The target is a bAvd-like domain-containing protein.

Target sequence: MTMSPEGAPRQRGLVLLNKAEKLIIDLAPTIDKVPKHQRYRYAARLEDALWDLVARIIEAVASGQKSKIYRIEEQLRFIHSLLRHGAERKLVRPARVGEAAQQLREIGAMIGAWRKRLQ

Starting binder sequence: VNSEQEDDSGDPPWKRRHKEIVRLLLRDLARLADEEIAEAAAEGGPDRVAEARAYRRQAEAFARRLFNRVRAS

Here is the predicted structure of the unmutated complex.
């Protein structure tokens, strides 16, 4: 008899926000280990990008607008690009990039399903 | 609240941005939760009210976790 929690936009938003938080938590050790001379040029940029993902999810949930969903998709691609650049610079282990990419794909799948429901 | 004013004055720009995101999160999710609580109280039943209040508690706990992370960074 229990209904799925995915019925309301606010519940979808909390699931997405929890997944974004998990990404922040899981990448925190990698960010903390970045050498001091790269901390402000790379680690801060990656951390800002993760927090901007949170902000974009909030904006989409609050407005319900399809355009705000596209902004989340853009941010997911940007974060993945930053992780690849970090691996190229040997600041992020390739295995960690693979794990984070899986998490980004999970968020992206929810975002894509949401976008299609608005069509 | 008042302590955030002093913390902000010493924060680098990235930390101020993260604190701003948490403040926006609290504002927007709290507003959505309060609207749902009011609707549930007016038109729903005790189960819907309890559900909406649980959502509000989850949103506040989430924001508190993020704020603590920003302060610790």
């Amino acid at each position: 008899m229990t209904m799925s929690p995915e019925g309301a936009p606010r519940q979808r938003g909390l699931v997405l926000l929890n997944k974004a938080e998990k990404l922040i938590i899981d990448l925190a050790p990698t960010i903390d280990k970045v050498p001091k001379h790269q901390r402000y040029r790379y680690a801060a940029r990656l951390e800002d990008a993760l927090w901007d993902l949170v902000a974009r999810i909030i904006e989409a949930v609050a407005s319900g607008q399809k355009s705000k969903i596209y902004r989340i998709e853009e941010q997911l691609r940007f974060i993945h690009s930053l992780l690849r650049h970090g691996a190229e610079r040997k600041l992020v282990r390739p295995a960690r990039v693979g794990e984070a990419a899986q998490q980004l794909r999970e968020i992206g799948a929810m975002i894509g399903a949401w976008r299609k429901r608005l069509q | 609240v008042n302590s955030e004013q002093e913390d902000d004055s010493g924060d680098p720009p990235w930390k101020r941005r993260h604190k701003e995101i948490v403040r926006l999160l609290l504002r927007d999710l709290a507003r959505l939760a309060d609207e749902e609580i009011a609707e549930a109280a007016a038109e729903g039943g005790p189960d819907r009210v309890a559900e909406a209040r649980a959502y509000r508690r989850q949103a506040e706990a989430f924001a508190r976790r993020l704020f603590n992370r920003v302060r610790a960074s």

All structures and binding outcomes described here were computed rather than measured.

## Trial 1: position 55

When Y to Q at position 55 was put into the binder, predicted affinity fell. On the binder's second helix, Y55 had rested against target R10 and L14. The variant could not be placed reliably, but glutamine probably offered those side chains less surface than the aromatic ring. The starting design remained the template, the best design so far and the basis for the next change.

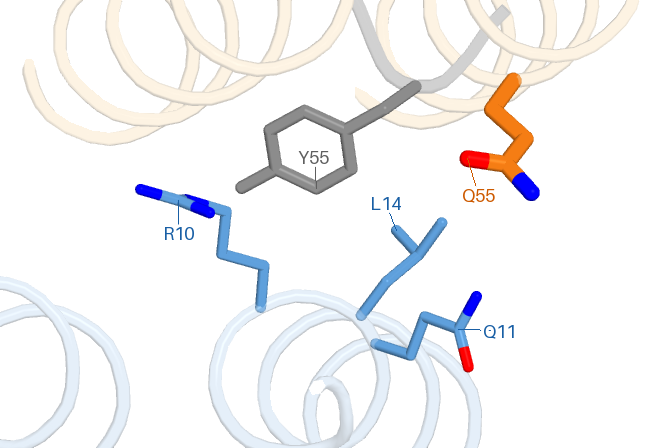
Y to Q at position 55, with the old side chain in gray, the new one in orange and target R10, Q11 and L14 in blue. Dashes in these pictures mark polar contacts in a single prediction; a bond that most other predictions lack is treated as absent in the text.

## Trial 2: position 31

As a variant of the template, R to D at position 31 was a weaker predicted binder and was dropped. R31, on the binder's first helix, had only grazed target A62. That marginal contact did not explain the loss, and the aspartate's contacts were uncertain.

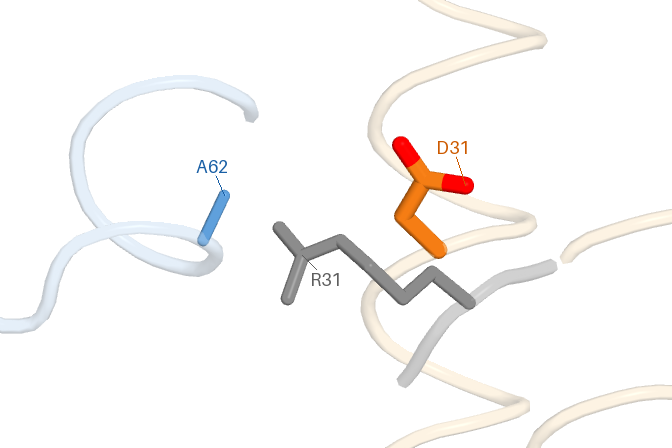
R to D at position 31, beside target A62.

## Trial 3: positions 18 and 55

Together, H to D at position 18 and Y to F at position 55 greatly decreased predicted affinity. On the first helix, binder H18 had lain against target E47 and W51 and hydrogen-bonded to D48. No dependable arrangement emerged for the variant. Aspartate may have been repelled by those acidic residues, while phenylalanine kept the ring that had met target R10 and L14 but lacked its hydroxyl. Neither change was isolated or kept.

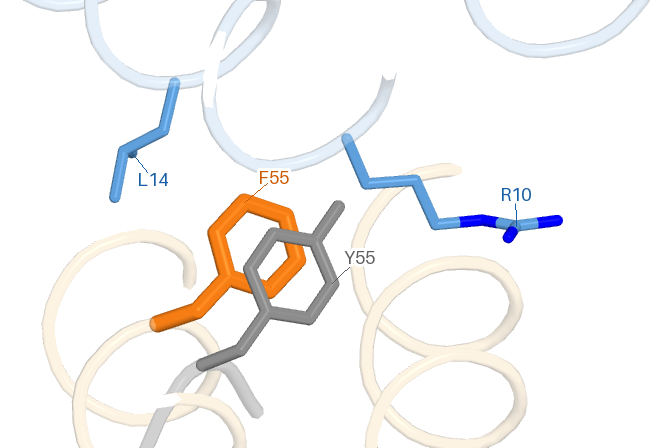
Y to F at position 55, with target R10 and L14.

## Trial 4: position 21

For the variant with I to R at position 21, the modelled interface bound worse, so the template stood. Binder I21, on the first helix, had sat against target A55. Where arginine would settle was unclear, but a long, charged side chain plausibly suited this small nonpolar contact poorly.

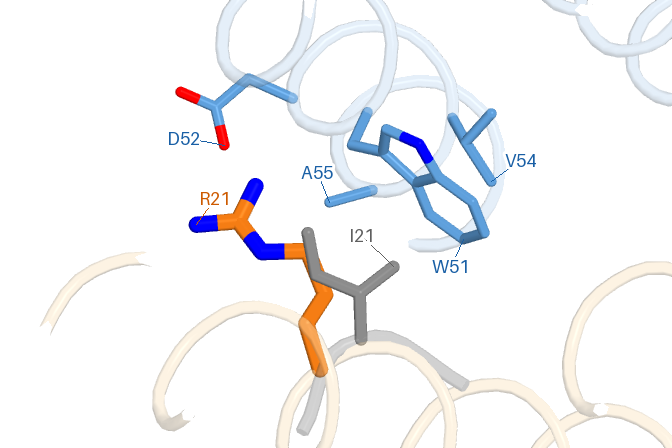
I to R at position 21, overlaid on the earlier design's pose, with target W51, D52, V54 and A55.

## Trial 5: positions 21 and 36

With I to M at position 21 and E to Q at position 36, the binder ended up binding worse in the prediction, and both were discarded. Binder E36, on the first helix, had formed a salt bridge with target R10, which neutral glutamine could not reproduce. Methionine replaced the branched side chain at target A55 with a more flexible one. Either could have mattered, and the modelled complex was too uncertain to say.

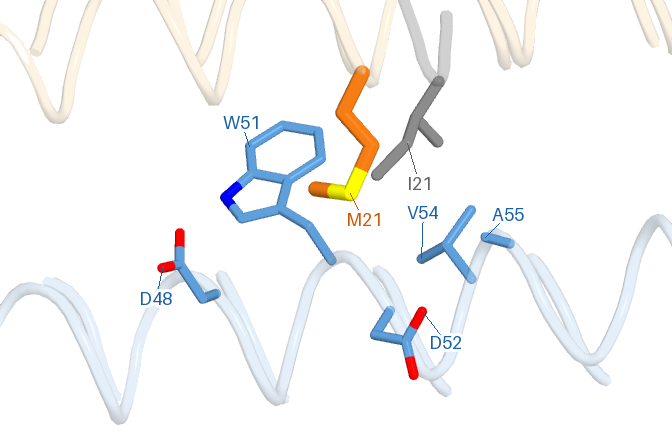
I to M at position 21, with target D48, W51, D52, V54 and A55.

## Trial 6: positions 28 and 70

D to M at position 28, combined with V to L at position 70, was expected to weaken binding. Binder D28, on the first helix, had contacted target I58, and V70, near the end of the second, had contacted target W51. Both replacements were nonpolar and larger, so crowding was possible, but without a reliable placement the cause stayed open. The template was unchanged.

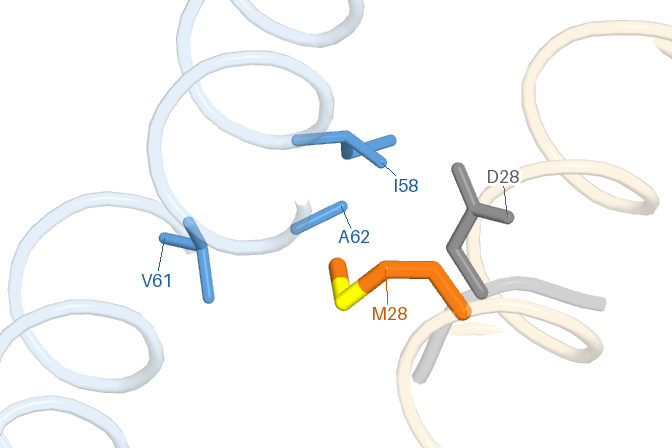
D to M at position 28, with target I58, V61 and A62.

## Trial 7: position 59

Putting A to E at position 59 into the binder lowered predicted affinity, and alanine was retained. On the second helix, it had made only a glancing contact with target L14. The new contacts were unresolved, although a larger, charged group may have been hard to accommodate beside that leucine.

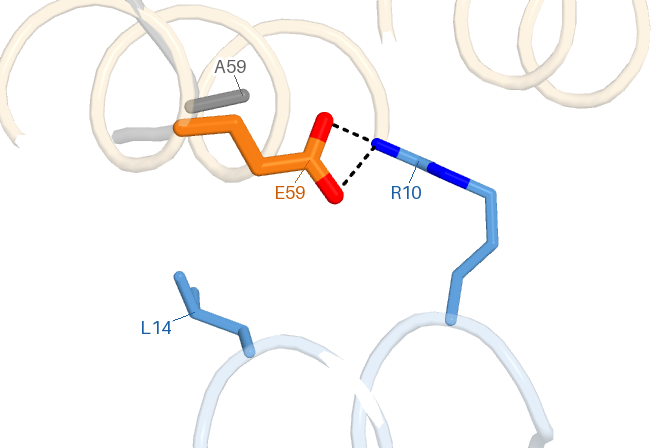
A to E at position 59, near target R10 and L14.

## Trial 8: positions 25 and 31

The variant carrying L to K at position 25 and R to K at position 31 was a far weaker predicted binder than the template and was set aside. Binder L25, on the first helix, had made a hydrophobic contact with target I58, where burying lysine would probably be costly. The other change preserved the charge near target A62. No clear binding mode emerged, and the two effects were not separated.

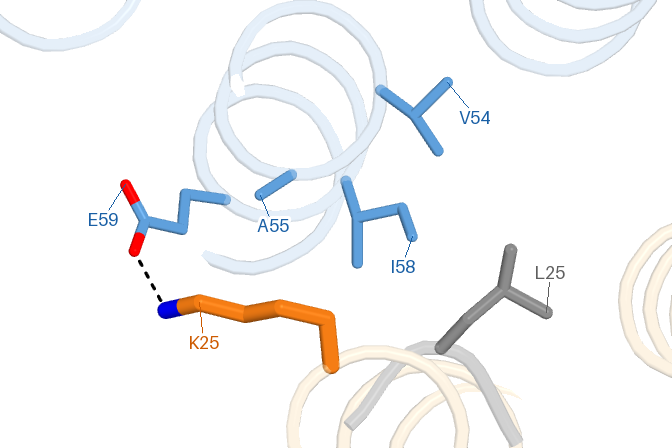
L to K at position 25, with target V54, A55, I58 and E59.

## Trial 9: positions 18 and 66

Within the binder, H to R at position 18 and L to H at position 66 decreased computed affinity, and neither was kept. Binder L66, on the second helix, had nestled against target W51 and V54, a surface that may have disfavored polar histidine. Arginine could in principle have paired with target E47 or D48, but the variant's placement was too doubtful to show this.

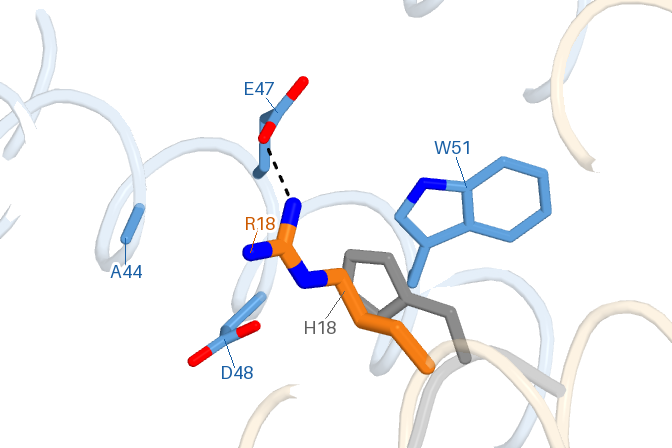
H to R at position 18, with target A44, E47, D48 and W51.

## Trial 10: position 18

With H to F at position 18 alone, the interface was predicted to bind far worse, so histidine stayed. Phenylalanine offered a ring for target W51 but could not make the hydrogen bond to target D48. Although the variant had no trustworthy pose, the result suggested that a ring was not enough here.

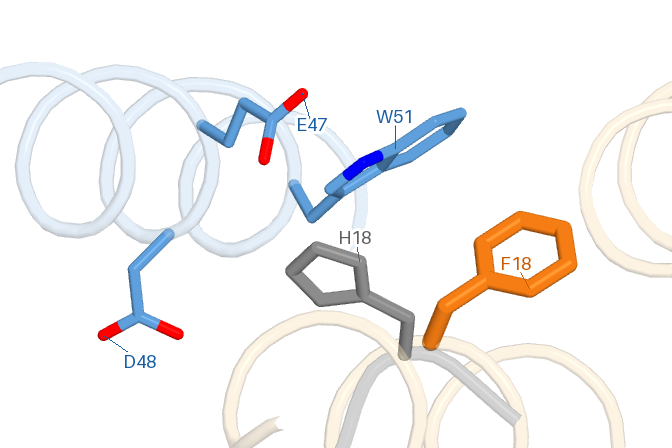
H to F at position 18, beside target E47, D48 and W51.

## Trial 11: positions 62 and 66

As for F to V at position 62 with L to Y at position 66, the binder ended up with far worse predicted binding. On the second helix, binder F62 had covered target L17 and E21, while L66 had met target W51 and V54. Valine may have been too short, or tyrosine too bulky, but the new contacts could not be established. The pair was dropped.

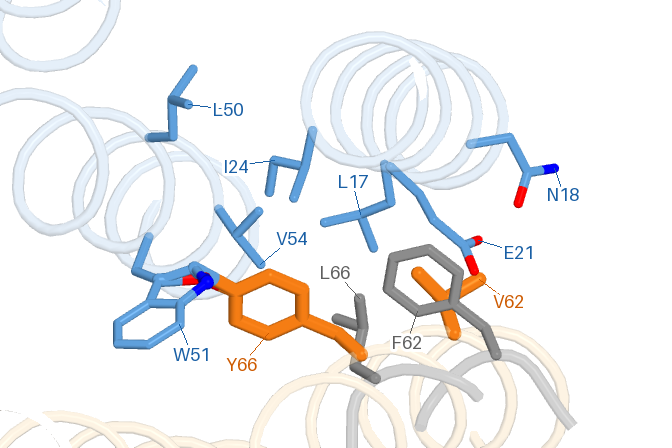
L to Y at position 66 and F to V at position 62, with target residues including L17, E21, W51 and V54.

## Trial 12: position 28

D to V at position 28 was expected to improve binding greatly. Where aspartate had contacted target I58, valine lay against both I58 and A62. Nearby, binder I21 gained contact with target V54, L24 with target I58, and L25 with target L17. Replacing a charge with a compact nonpolar group apparently let the first helix sit better on this hydrophobic surface. The variant became the template.

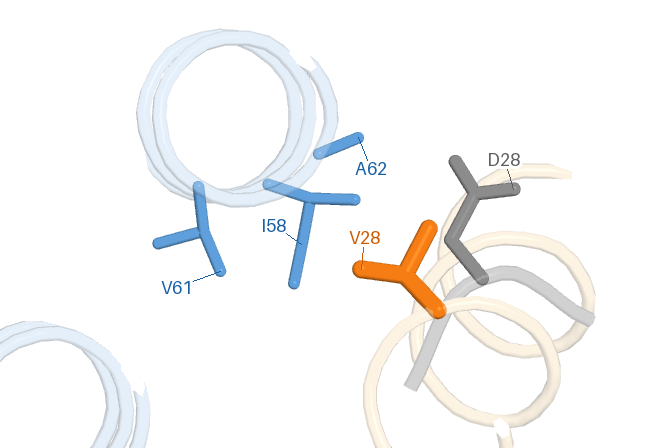
D to V at position 28, with target I58, V61 and A62.

## Trial 13: position 14

When W to R at position 14 went into the binder, predicted affinity roughly held. Early in the first helix, tryptophan had only brushed target D48. Arginine lay against target A44 and D48 and formed salt bridges with E47 and D48. These brought no clear benefit, perhaps because pairing the charges barely repaid the cost of taking them from water. The template kept W14.

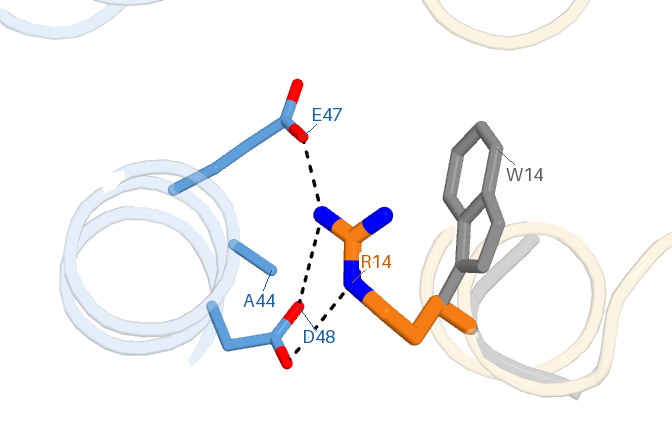
W to R at position 14, with target A44, E47 and D48.

## Trial 14: position 18

As a variant of the template, H to I at position 18 was a far weaker predicted binder and was not carried forward. It could not be positioned with confidence. Like phenylalanine, isoleucine had no way to replace the hydrogen bond to target D48, supporting the inference that this site needed a polar group as well as contact with target W51.

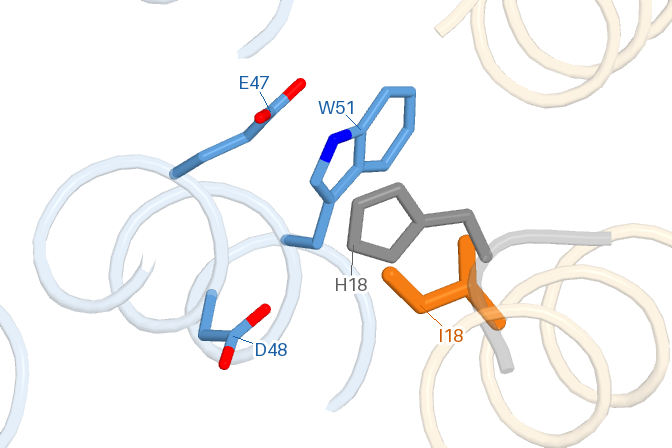
H to I at position 18, with target E47, D48 and W51.

## Trial 15: positions 36 and 51

In combination, E to I at position 36 and E to M at position 51 sharply decreased the binder's predicted affinity. Isoleucine still touched target R10 but lost the salt bridge, and binder E39 formed one with R10 instead. On the second helix, methionine settled against target M3, which glutamate had scarcely reached. These gains apparently did not cover the losses, though neither change was tested alone. Both were discarded.

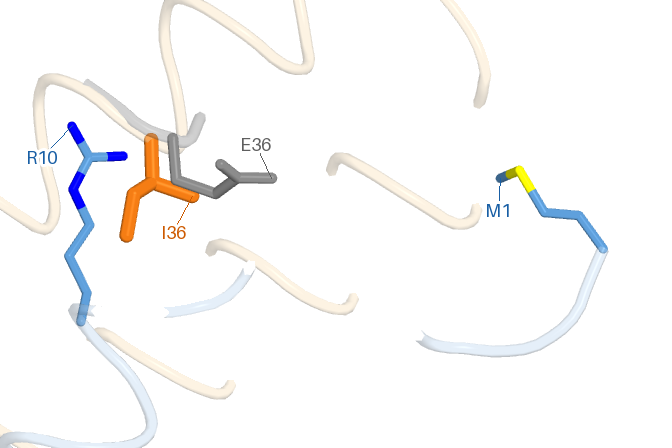
E to I at position 36, with target M1 and R10.

## Trial 16: position 25

For the variant with L to V at position 25, the modelled interface bound better. Leucine had touched target L17 and I58, whereas valine kept only I58. The contacts alone did not explain the gain, although a smaller side chain that stayed nonpolar may have fitted with less strain. This variant, carrying V25 and V28, became the template.

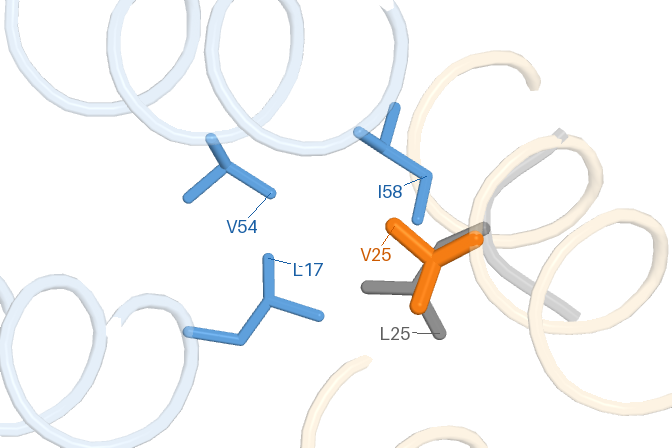
L to V at position 25, with target L17, V54 and I58.

## Trial 17: position 28

With V to W at position 28, the binder ended up binding far worse in the prediction, and valine was retained. Tryptophan met the same target residues, I58 and A62, so its bulk was the likelier problem. A preference for a small nonpolar group would also fit the methionine result in trial 6, though a second change clouded that comparison.

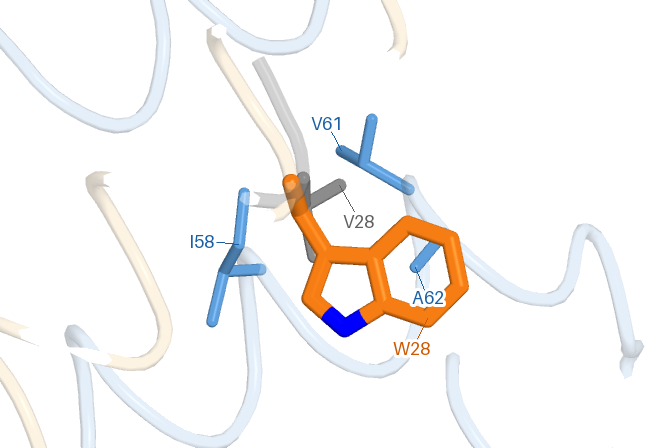
V to W at position 28, beside target I58, V61 and A62.

## Trial 18: positions 45 and 62

G to D at position 45, together with F to L at position 62, was expected to improve binding. Binder position 45 lay in a loop and made no lasting target contact before or after. Phenylalanine had spread across target L14, L17, N18 and E21, while leucine touched just L17 and E21, and binder R65 now also lay against E21. Leucine may have left R65 more room, but an indirect effect of the loop change could not be excluded. Both changes entered the template.

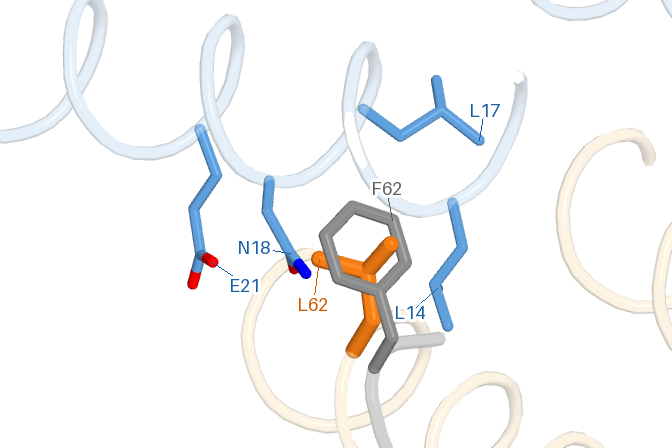
F to L at position 62, with target L14, L17, N18 and E21.

## Trial 19: positions 36 and 66

When E to D at position 36 and L to P at position 66 were introduced, predicted affinity fell steeply, and the template stood. Binder L66 had rested on target E21 and W51, and proline, lacking a backbone amide hydrogen, could have disrupted the second helix. The shorter aspartate might also have struggled to reach target R10. No reliable complex was available to distinguish these explanations.

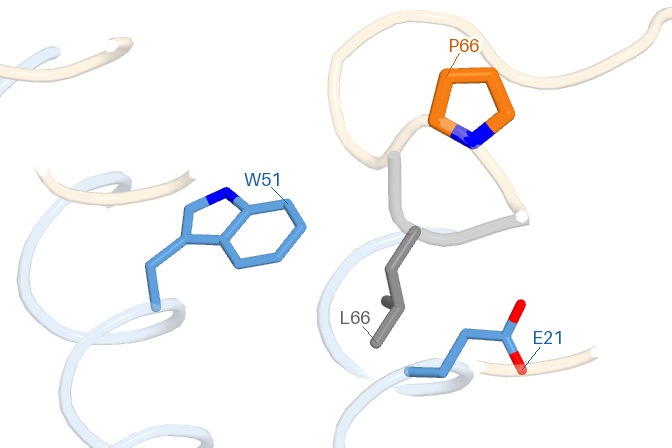
L to P at position 66, overlaid on the earlier design's pose, with target E21 and W51.

## The resulting design and the target's preferences

The best design overall came from trial 18 and was predicted to bind far better than the start, with a confidently modelled interface. It carried L to V at position 25, D to V at position 28, G to D at position 45 and F to L at position 62.

Final binder sequence: VNSEQEDDSGDPPWKRRHKEIVRLVLRVLARLADEEIAEAAAEGDPDRVAEARAYRRQAEALARRLFNRVRAS

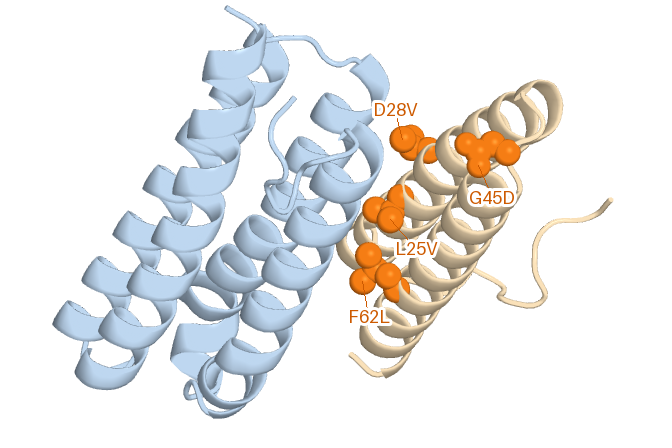
The whole final complex, with the target in pale blue, the binder in pale orange and the side chains that differ from the start as orange spheres.

The predictions favored compact nonpolar side chains around target I58. Valine suited binder positions 25 and 28, with binder L24 and L29 also meeting I58. Target W51 was surrounded by binder H18, I21, V22, L66, R69 and V70. Of these, position 18 favored histidine, which also hydrogen-bonded to target D48, and every variant replacing I21 or L66 fared worse, though most carried a second change.

Around that core, the favored design kept salt bridges from binder E36 to target R10, R17 to target D48, and R65 to target E21. Binder Y55 lay across target R10, Q11 and L14 and hydrogen-bonded to the R10 backbone. Leucine at binder position 62 covered target L17 and E21, though it was tested only alongside the loop change.

The predictions argued against aspartate or tryptophan at binder position 28, purely nonpolar residues at 18, arginine at 21, glutamine at 55, and acidic residues at 31 or 59. Paired changes also cautioned against lysine at 25, proline at 66 and giving up glutamate at 36. Overall, they favored a close fit of modestly sized hydrophobic groups, with the existing polar partners preserved, over added bulk or extra contacts.